# A helical minibinder against a Segatella pyrophosphokinase

The target was 2-amino-4-hydroxy-6-hydroxymethyldihydropteridine pyrophosphokinase from Segatella, or possibly one domain of it: MSNSVKIILSIGSNVNQMENVLYAKSLLKCLLDNIHFTEMIWTEPIGIVSDKYVNCMAEAMTAMHLDKLQFELKKIEQLCGRQPEDKERGTVHMDIDILKYGDKRLHLKDWERPYVKQLMVLL

The starting design was a 64-residue minibinder: MSLESIFRLVKRLFARIRELGFGSDKMEEVEEALIEMIKDNIDSSEEEIEKRFDDLIKEAKKNQ

The two are predicted to dock like this:
């Protein structure tokens, strides 16, 4: 019996955007099973003025429990340079959010964002 | 291999690809091939991965 669940991730960066997304894609491909990435798109920042974002989404399979998956994704964000002061600076080296884990939806406000709706249909 | 070790490897090898100056379409192709190569060889020694990287670059230059 398979213990794997299907997950959906959103991925975004507004500094060294292409490089950081490529690093994240490389790490996620090693971490997760059967991963598929959407195209990358450029989006405008929300809130404080910053550089544009690059966003993509992914679907994958994992046997990890949610808490373990969250822990591993946080490590990827930290490796890409996430620091506590980034919020004040409006910088996002790497954000990887779980939008869906099996039948559980997470980050519910993000599901309403135009870029999420745009990319979700490509999964 | 740990996420930290994979990250260091990824950064190093991508930096070497960028130094080679492929055109944008070819660069994208090479980058995706590198991602696959790293995934396929995460249990190999760094020496073996370096050898496969050199082969990947040699092939990319032949088809450039």
């Amino acid at each position: 019996m398979s213990n794997s669940v299907k997950i959906i991730l959103s991925i975004g960066s507004n500094v060294n955007q292409m490089e950081n997304v490529l690093y994240a894609k490389s790490l996620l491909k090693c971490l997760l099973d059967n991963i598929h990435f959407t195209e990358m798109i450029w989006t405008e920042p929300i809130g404080i003025v910053s550089d544009k974002y690059v966003n993509c989404m992914a679907e994958a399979m994992t046997a990890m429990h949610l808490d373990k998956l969250q822990f591993e994704l946080k490590k990827i964000e930290q490796l890409c340079g996430r620091q506590p002061e980034d919020k004040e600076r409006g910088t996002v080296h790497m954000d990887i959010d779980i939008l869906k884990y099996g039948d559980k939806r997470l980050h519910l406000k993000d599901w309403e964002r135009p870029y999420v709706k745009q990319l979700m249909v490509l999964l | 291999m740990s996420l930290e070790s994979i990250f260091r490897l990824v950064k190093r090898l991508f930096a070497r690809i960028r130094e080679l100056g492929f055109g944008s379409d070819k660069m994208e192709e090479v980058e995706e091939a590198l991602i696959e190569m790293i995934k396929d060889n995460i249990d190999s020694s760094e020496e073996e991965i370096e050898k496969r990287f050199d082969d990947l670059i040699k092939e990319a230059k032949k088809n450039q």

The site was mostly helical. Target Tyr23, Leu27, Cys30, Leu79 and Cys80 offered a largely nonpolar surface to the binder's first helix, with target Glu19 opposite binder Arg18. The second helix faced target Leu22, Lys25, Ser26 and Lys29.

All structures here were modelled, and the binding effects estimated from them have not been checked by experiment. Each variant was compared with the parent sequence, meaning the best design up to that point. Mutations always refer to the binder.

## The surface around target Tyr23, Lys29 and Cys30

The first variant combined Val10Ala, Leu20Ala and Lys62Arg. Of the original residues, only Val10 made steady contact, resting against target Tyr23 and Ser26. Predicted affinity fell sharply, and no reliable complex emerged. Alanine may have left a gap at the interface, but the other mutations could also have contributed.

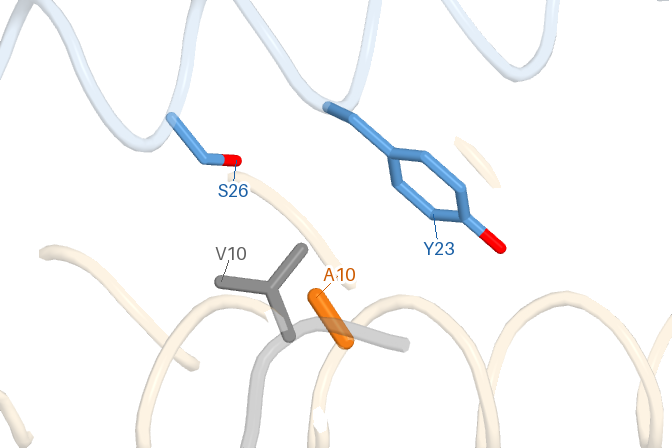
Val10Ala beside target Tyr23 and Ser26, with the old side chain gray, the new one orange and target residues blue. Each close-up shows one of several predicted models, with close polar atoms joined by dashes; some don't hold up in repeat predictions, and the text doesn't count them.

Glu36Asp shortened a second-helix side chain that lay against target Lys29 and formed a salt bridge with it. This was predicted to be advantageous and entered the parent sequence. Aspartate kept the bridge without the packing, while binder Lys39 lost its hydrogen bond to the backbone of target Lys29. A shorter acid may pay less to hold its charge in place.

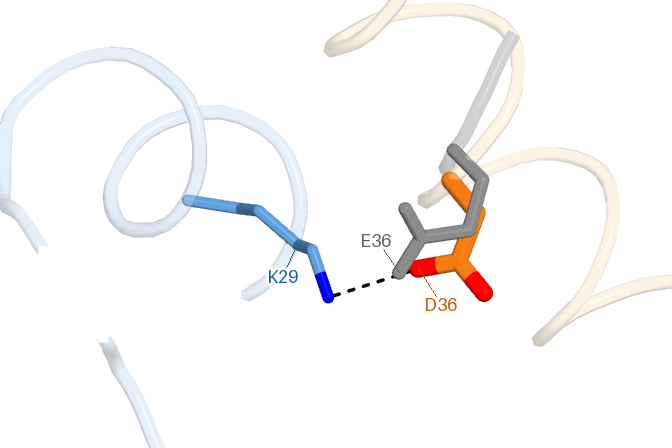
Glu36Asp with target Lys29.

Ile42Ser altered a loop residue that leaned on target Cys30. The variant scored far below its parent. Serine made no lasting target contact, and binder Arg18 stopped packing against target Glu19, although Lys39 regained its backbone hydrogen bond. A small polar group probably covered the cysteine poorly.

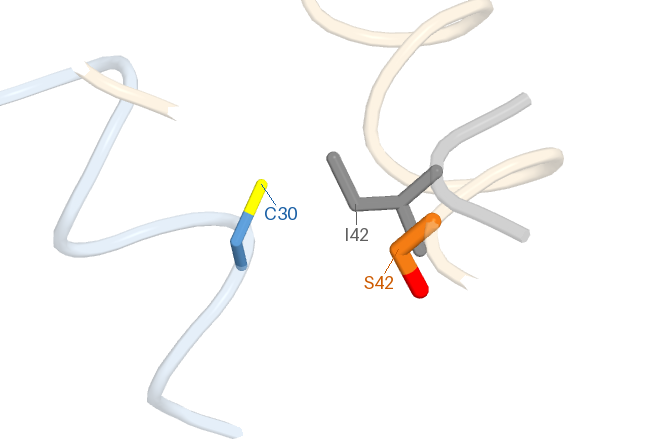
Ile42Ser near target Cys30.

Leu3Phe, Arg18Ser and Ile42Leu came together. Leu3 had touched target Lys75, Arg18 had packed and paired with target Glu19, and Ile42 had met target Cys30. The combination was predicted to be severely damaging, with no convincing binding arrangement. Serine cannot form the salt bridge, but reshaping either hydrophobic residue might also have hurt.

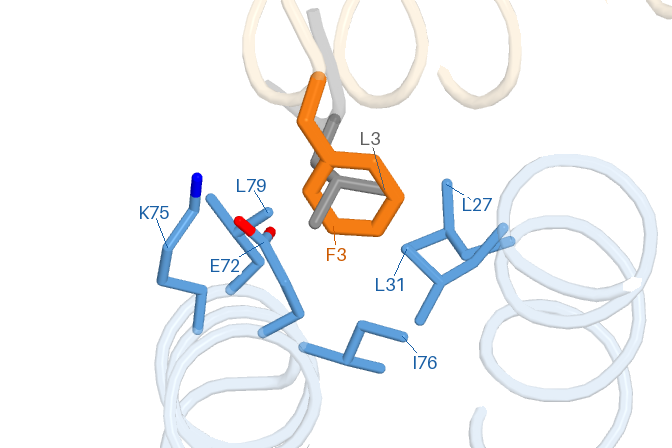
Leu3Phe among target Leu27, Leu31, Glu72, Lys75, Ile76 and Leu79.

Lys39Arg changed a second-helix residue lying across target Lys29 and Cys30. It was predicted to bind worse. Arginine still met target Lys29 but left Cys30, and its positive charge sat close to the lysine's, suggesting both repulsion and poorer coverage.

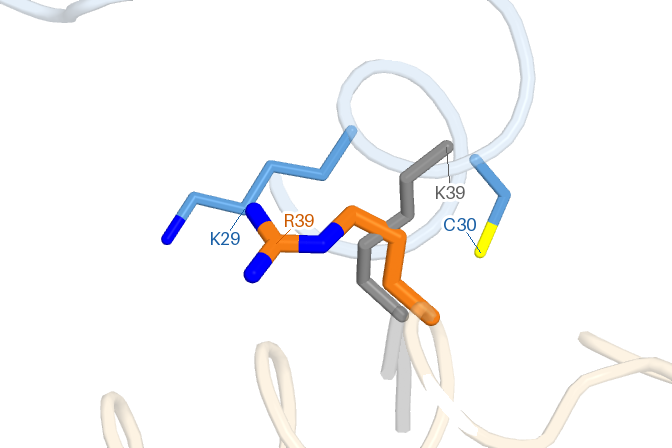
Lys39Arg beside target Lys29 and Cys30.

Lys11Arg made the same exchange on the first helix, where the lysine rested on target Tyr23. Predicted affinity dropped steeply. Arginine packed against that tyrosine too, so the contacts left the loss unexplained.

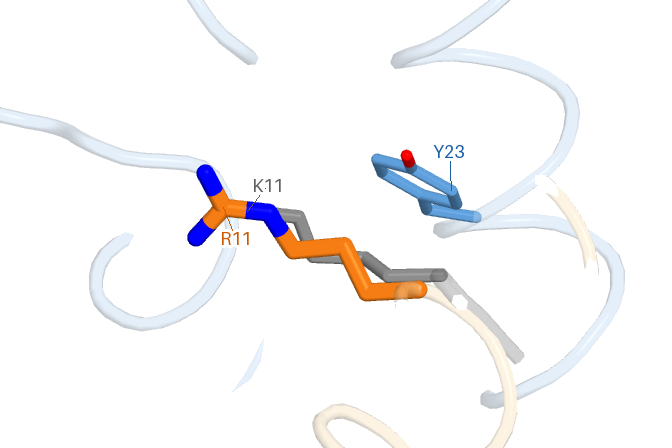
Lys11Arg against target Tyr23.

## The second helix opposite target Lys29

Asp36Lys reversed the charge of the residue bridging to target Lys29. The variant was predicted to bind much worse and could not be placed confidently on the target. An attraction had presumably become a repulsion.

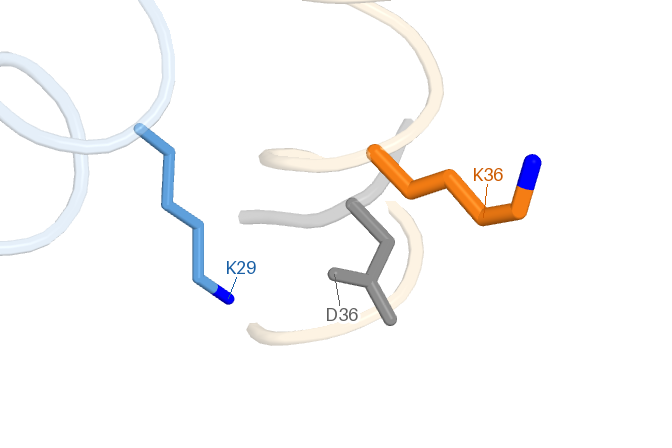
Asp36Lys facing target Lys29.

Asp36Ser replaced that same salt-bridging acid with a neutral side chain. It scored below the parent, though less drastically than the lysine. Serine only grazed target Lys29, and the return of binder Lys39's backbone hydrogen bond did not compensate. The progression from acidic through neutral to basic suggested that charge mattered here.

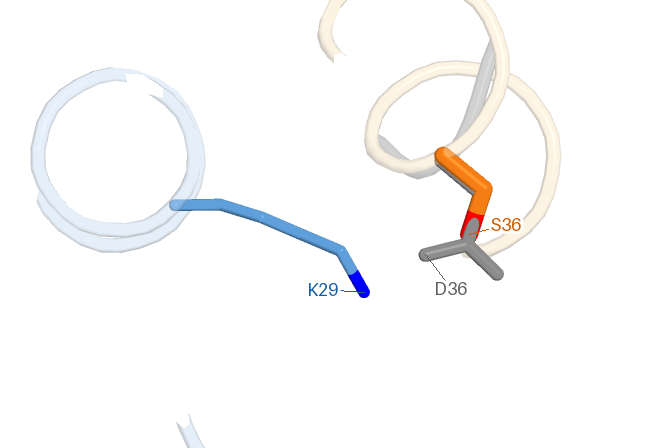
Asp36Ser with target Lys29.

## The interface margins and positions beyond them

Glu4Leu, near the start of the first helix, replaced a glutamate that packed against target Leu79. The mutation was predicted to be highly damaging, and the model gave no dependable complex. Leucine might seem a natural partner for leucine, and the contacts did not explain the result; the acid may have helped stabilize the helix's amino end.

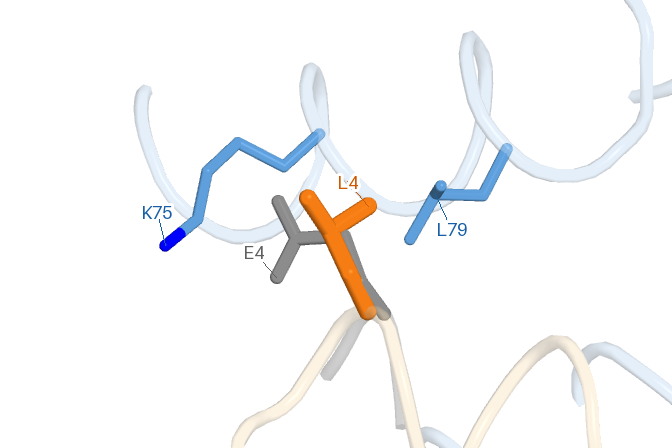
Glu4Leu near target Lys75 and Leu79.

Lys26Ile changed a second-helix residue with no steady target contact. Predicted affinity rose, and the parent sequence took on the isoleucine. It too stayed clear of the target, while binder Ile42 lost its contact with target Cys30. The gain was not evident from the interface and may have come through the binder's own fold.

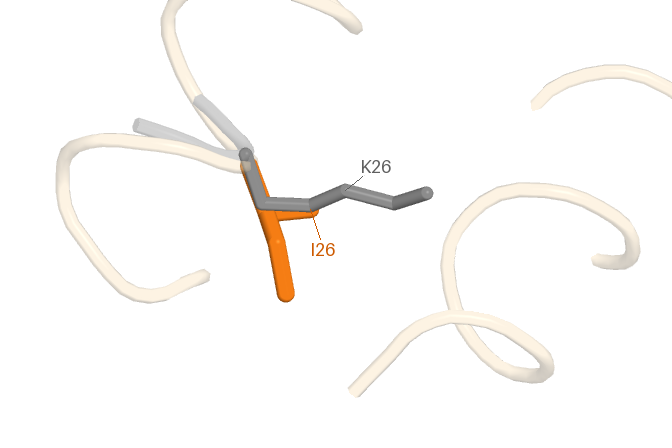
Lys26Ile, with no target residue close enough to be drawn.

Glu28Asp, Glu31Asn and Met37Leu were introduced together on the second helix, where only Glu31 of the three had steadily touched the target, at Leu22. This variant scored above its parent and replaced it. Asn31 kept that contact, and Asp28 and Leu37 made none. Binder Leu3 picked up target Leu27, while target Tyr23 lost packing from Val10 and a hydrogen bond from Arg18. The helices may have settled differently, but no single mutation could be credited.

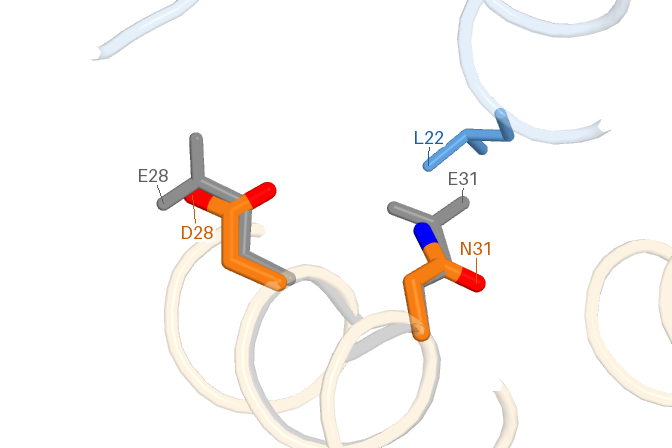
Glu31Asn and Glu28Asp, shown with target Leu22.

## The nonpolar patch and its neighbours

Phe7His altered the first-helix ring nestled among target Tyr23, Leu27, Leu79 and Cys80. Predicted affinity fell a long way, with no trustworthy pose. The smaller, more polar imidazole was probably a poor match for these hydrophobic surroundings.

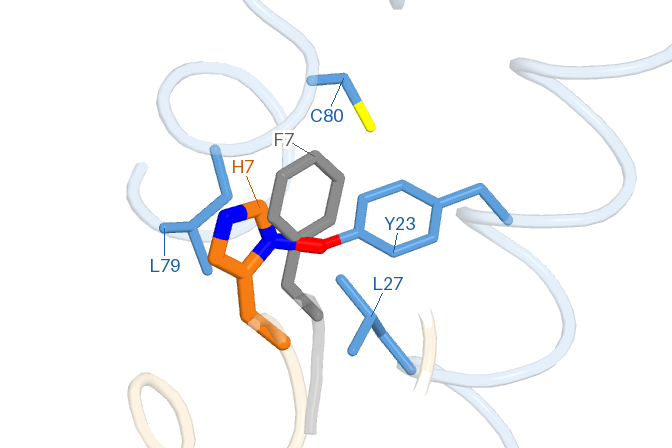
Phe7His among target Tyr23, Leu27, Leu79 and Cys80.

Phe7Tyr added a hydroxyl to the same ring in that pocket. It was predicted to be tolerated, scoring about level with the parent sequence, which kept phenylalanine. Tyrosine preserved the packing and hydrogen-bonded to the backbone of target Leu79, and binder Val10 again reached target Tyr23. The new bond may merely have repaid the cost of taking the hydroxyl out of water.

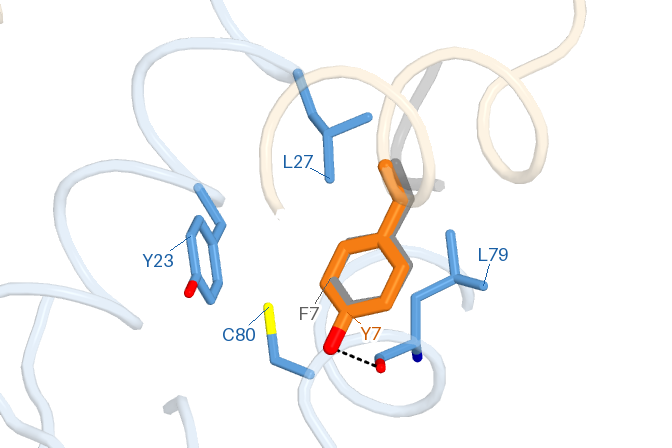
Phe7Tyr with target Tyr23, Leu27, Leu79 and Cys80.

Lys39Trp put a large ring where lysine had spanned target Lys29 and Cys30. The variant was predicted to bind far worse. Tryptophan packed on target Lys29 and hydrogen-bonded to its backbone, and binder Val10 regained target Tyr23, but position 39 no longer touched Cys30. Arginine had lost that contact too, suggesting that the slender lysine fitted better than either bulkier group.

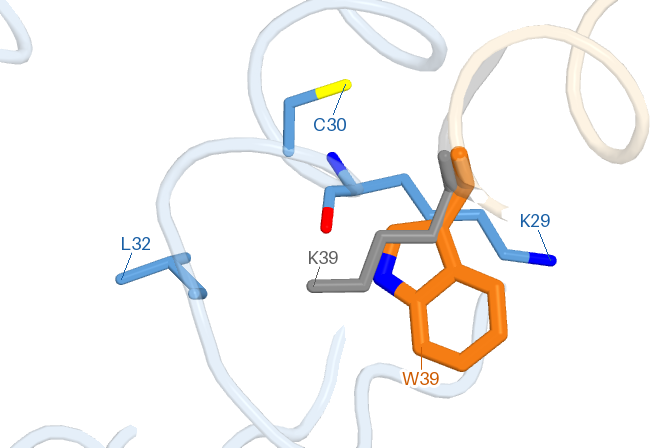
Lys39Trp near target Lys29, Cys30 and Leu32.

Another variant joined Phe7His, Val10Ala and Lys51Arg. Phe7 had occupied its pocket, Val10 had touched target Ser26, and Lys51, on the third helix, had no steady target partner. It scored far below the parent and yielded no credible complex. Phe7His alone had done likewise, so little could be learned about its companions.

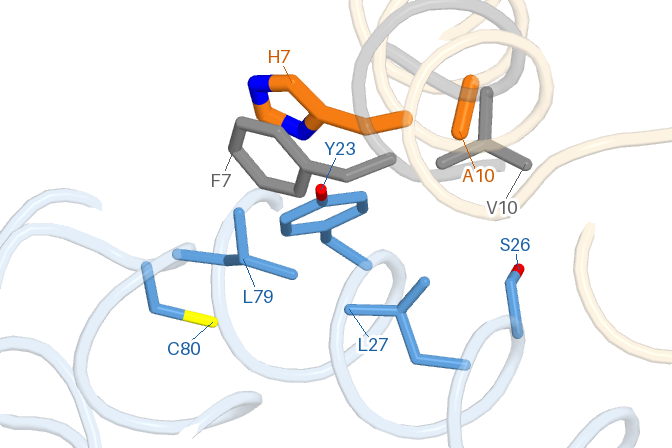
Phe7His and Val10Ala with target Tyr23, Ser26, Leu27, Leu79 and Cys80.

Leu3Tyr, Phe7Leu and Asn31Asp changed the residues meeting, respectively, target Leu27 and Lys75, the nonpolar pocket, and target Leu22. Together they were predicted to be very damaging, leaving the binder's placement uncertain. Crowding at position 3, underfilling at 7 and a charge against leucine at 31 were all plausible but inseparable causes.

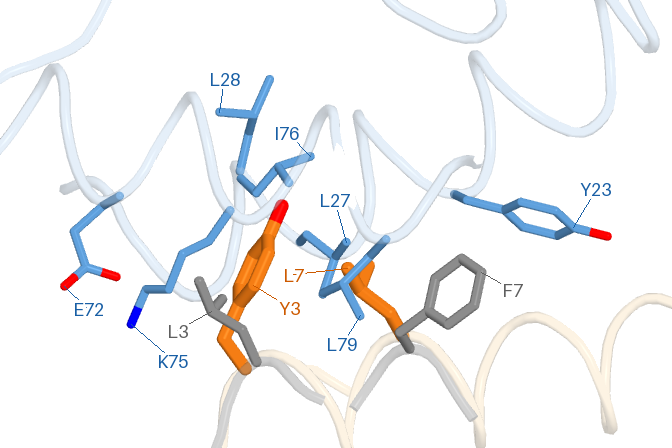
Leu3Tyr and Phe7Leu, laid onto the earlier design's pose, with target Tyr23, Leu27, Leu28, Glu72, Lys75, Ile76 and Leu79.

Phe14Met removed a first-helix ring that packed against target Leu22 and Tyr23. Predicted affinity fell heavily. Methionine only brushed Leu22, while binder Phe7 lost target Cys80 and Arg18 lost its packing on target Glu19. Binder Glu32 switched its salt bridge from target Lys25 to Lys29, and Asn31 gained a hydrogen bond to target Ser26. These scattered shifts suggested that the ring had helped seat both helices.

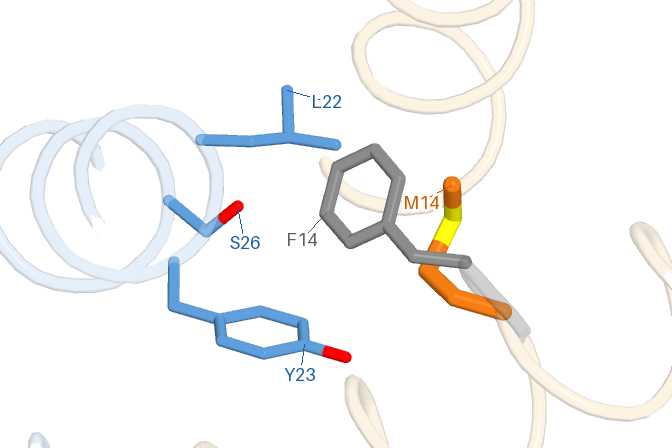
Phe14Met beside target Leu22, Tyr23 and Ser26.

## The interface as a whole

The best design carried Lys26Ile, Glu28Asp, Glu31Asn, Glu36Asp and Met37Leu. It had a confidently modelled interface and was predicted to bind far better than the starting design.

Its sequence was: MSLESIFRLVKRLFARIRELGFGSDIMDEVNEALIDLIKDNIDSSEEEIEKRFDDLIKEAKKNQ

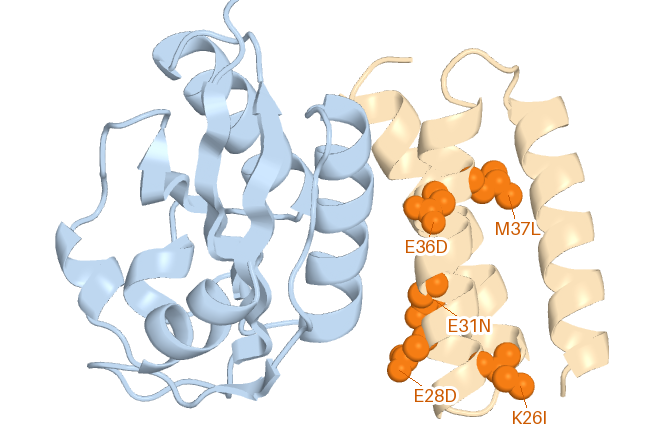
The final complex, with the target pale blue, the binder pale orange and side chains that differ from the start as orange spheres.

The predictions favored an aromatic core on the binder's first helix: phenylalanine or tyrosine at 7, in the pocket of target Tyr23, Leu27, Leu79 and Cys80, and phenylalanine at 14, over target Leu22 and Tyr23. Binder Leu3, Ile6, Val10 and Ile35 supplied the surrounding packing, though none was tested alone. Near target Lys29 and Cys30, the models preferred a short acid at binder position 36, lysine at 39 and isoleucine over serine at 42. Salt bridges from binder Arg18 to target Glu19 and from binder Glu32 to target Lys25 also persisted, without being tested in isolation.

The predictions argued against histidine at 7, methionine at 14, a neutral or basic residue at 36 and bulkier groups at 39. They also favored leaving binder Glu4 and Lys11 in place, since even a leucine facing leucine, or an arginine standing in for lysine, carried a large predicted cost.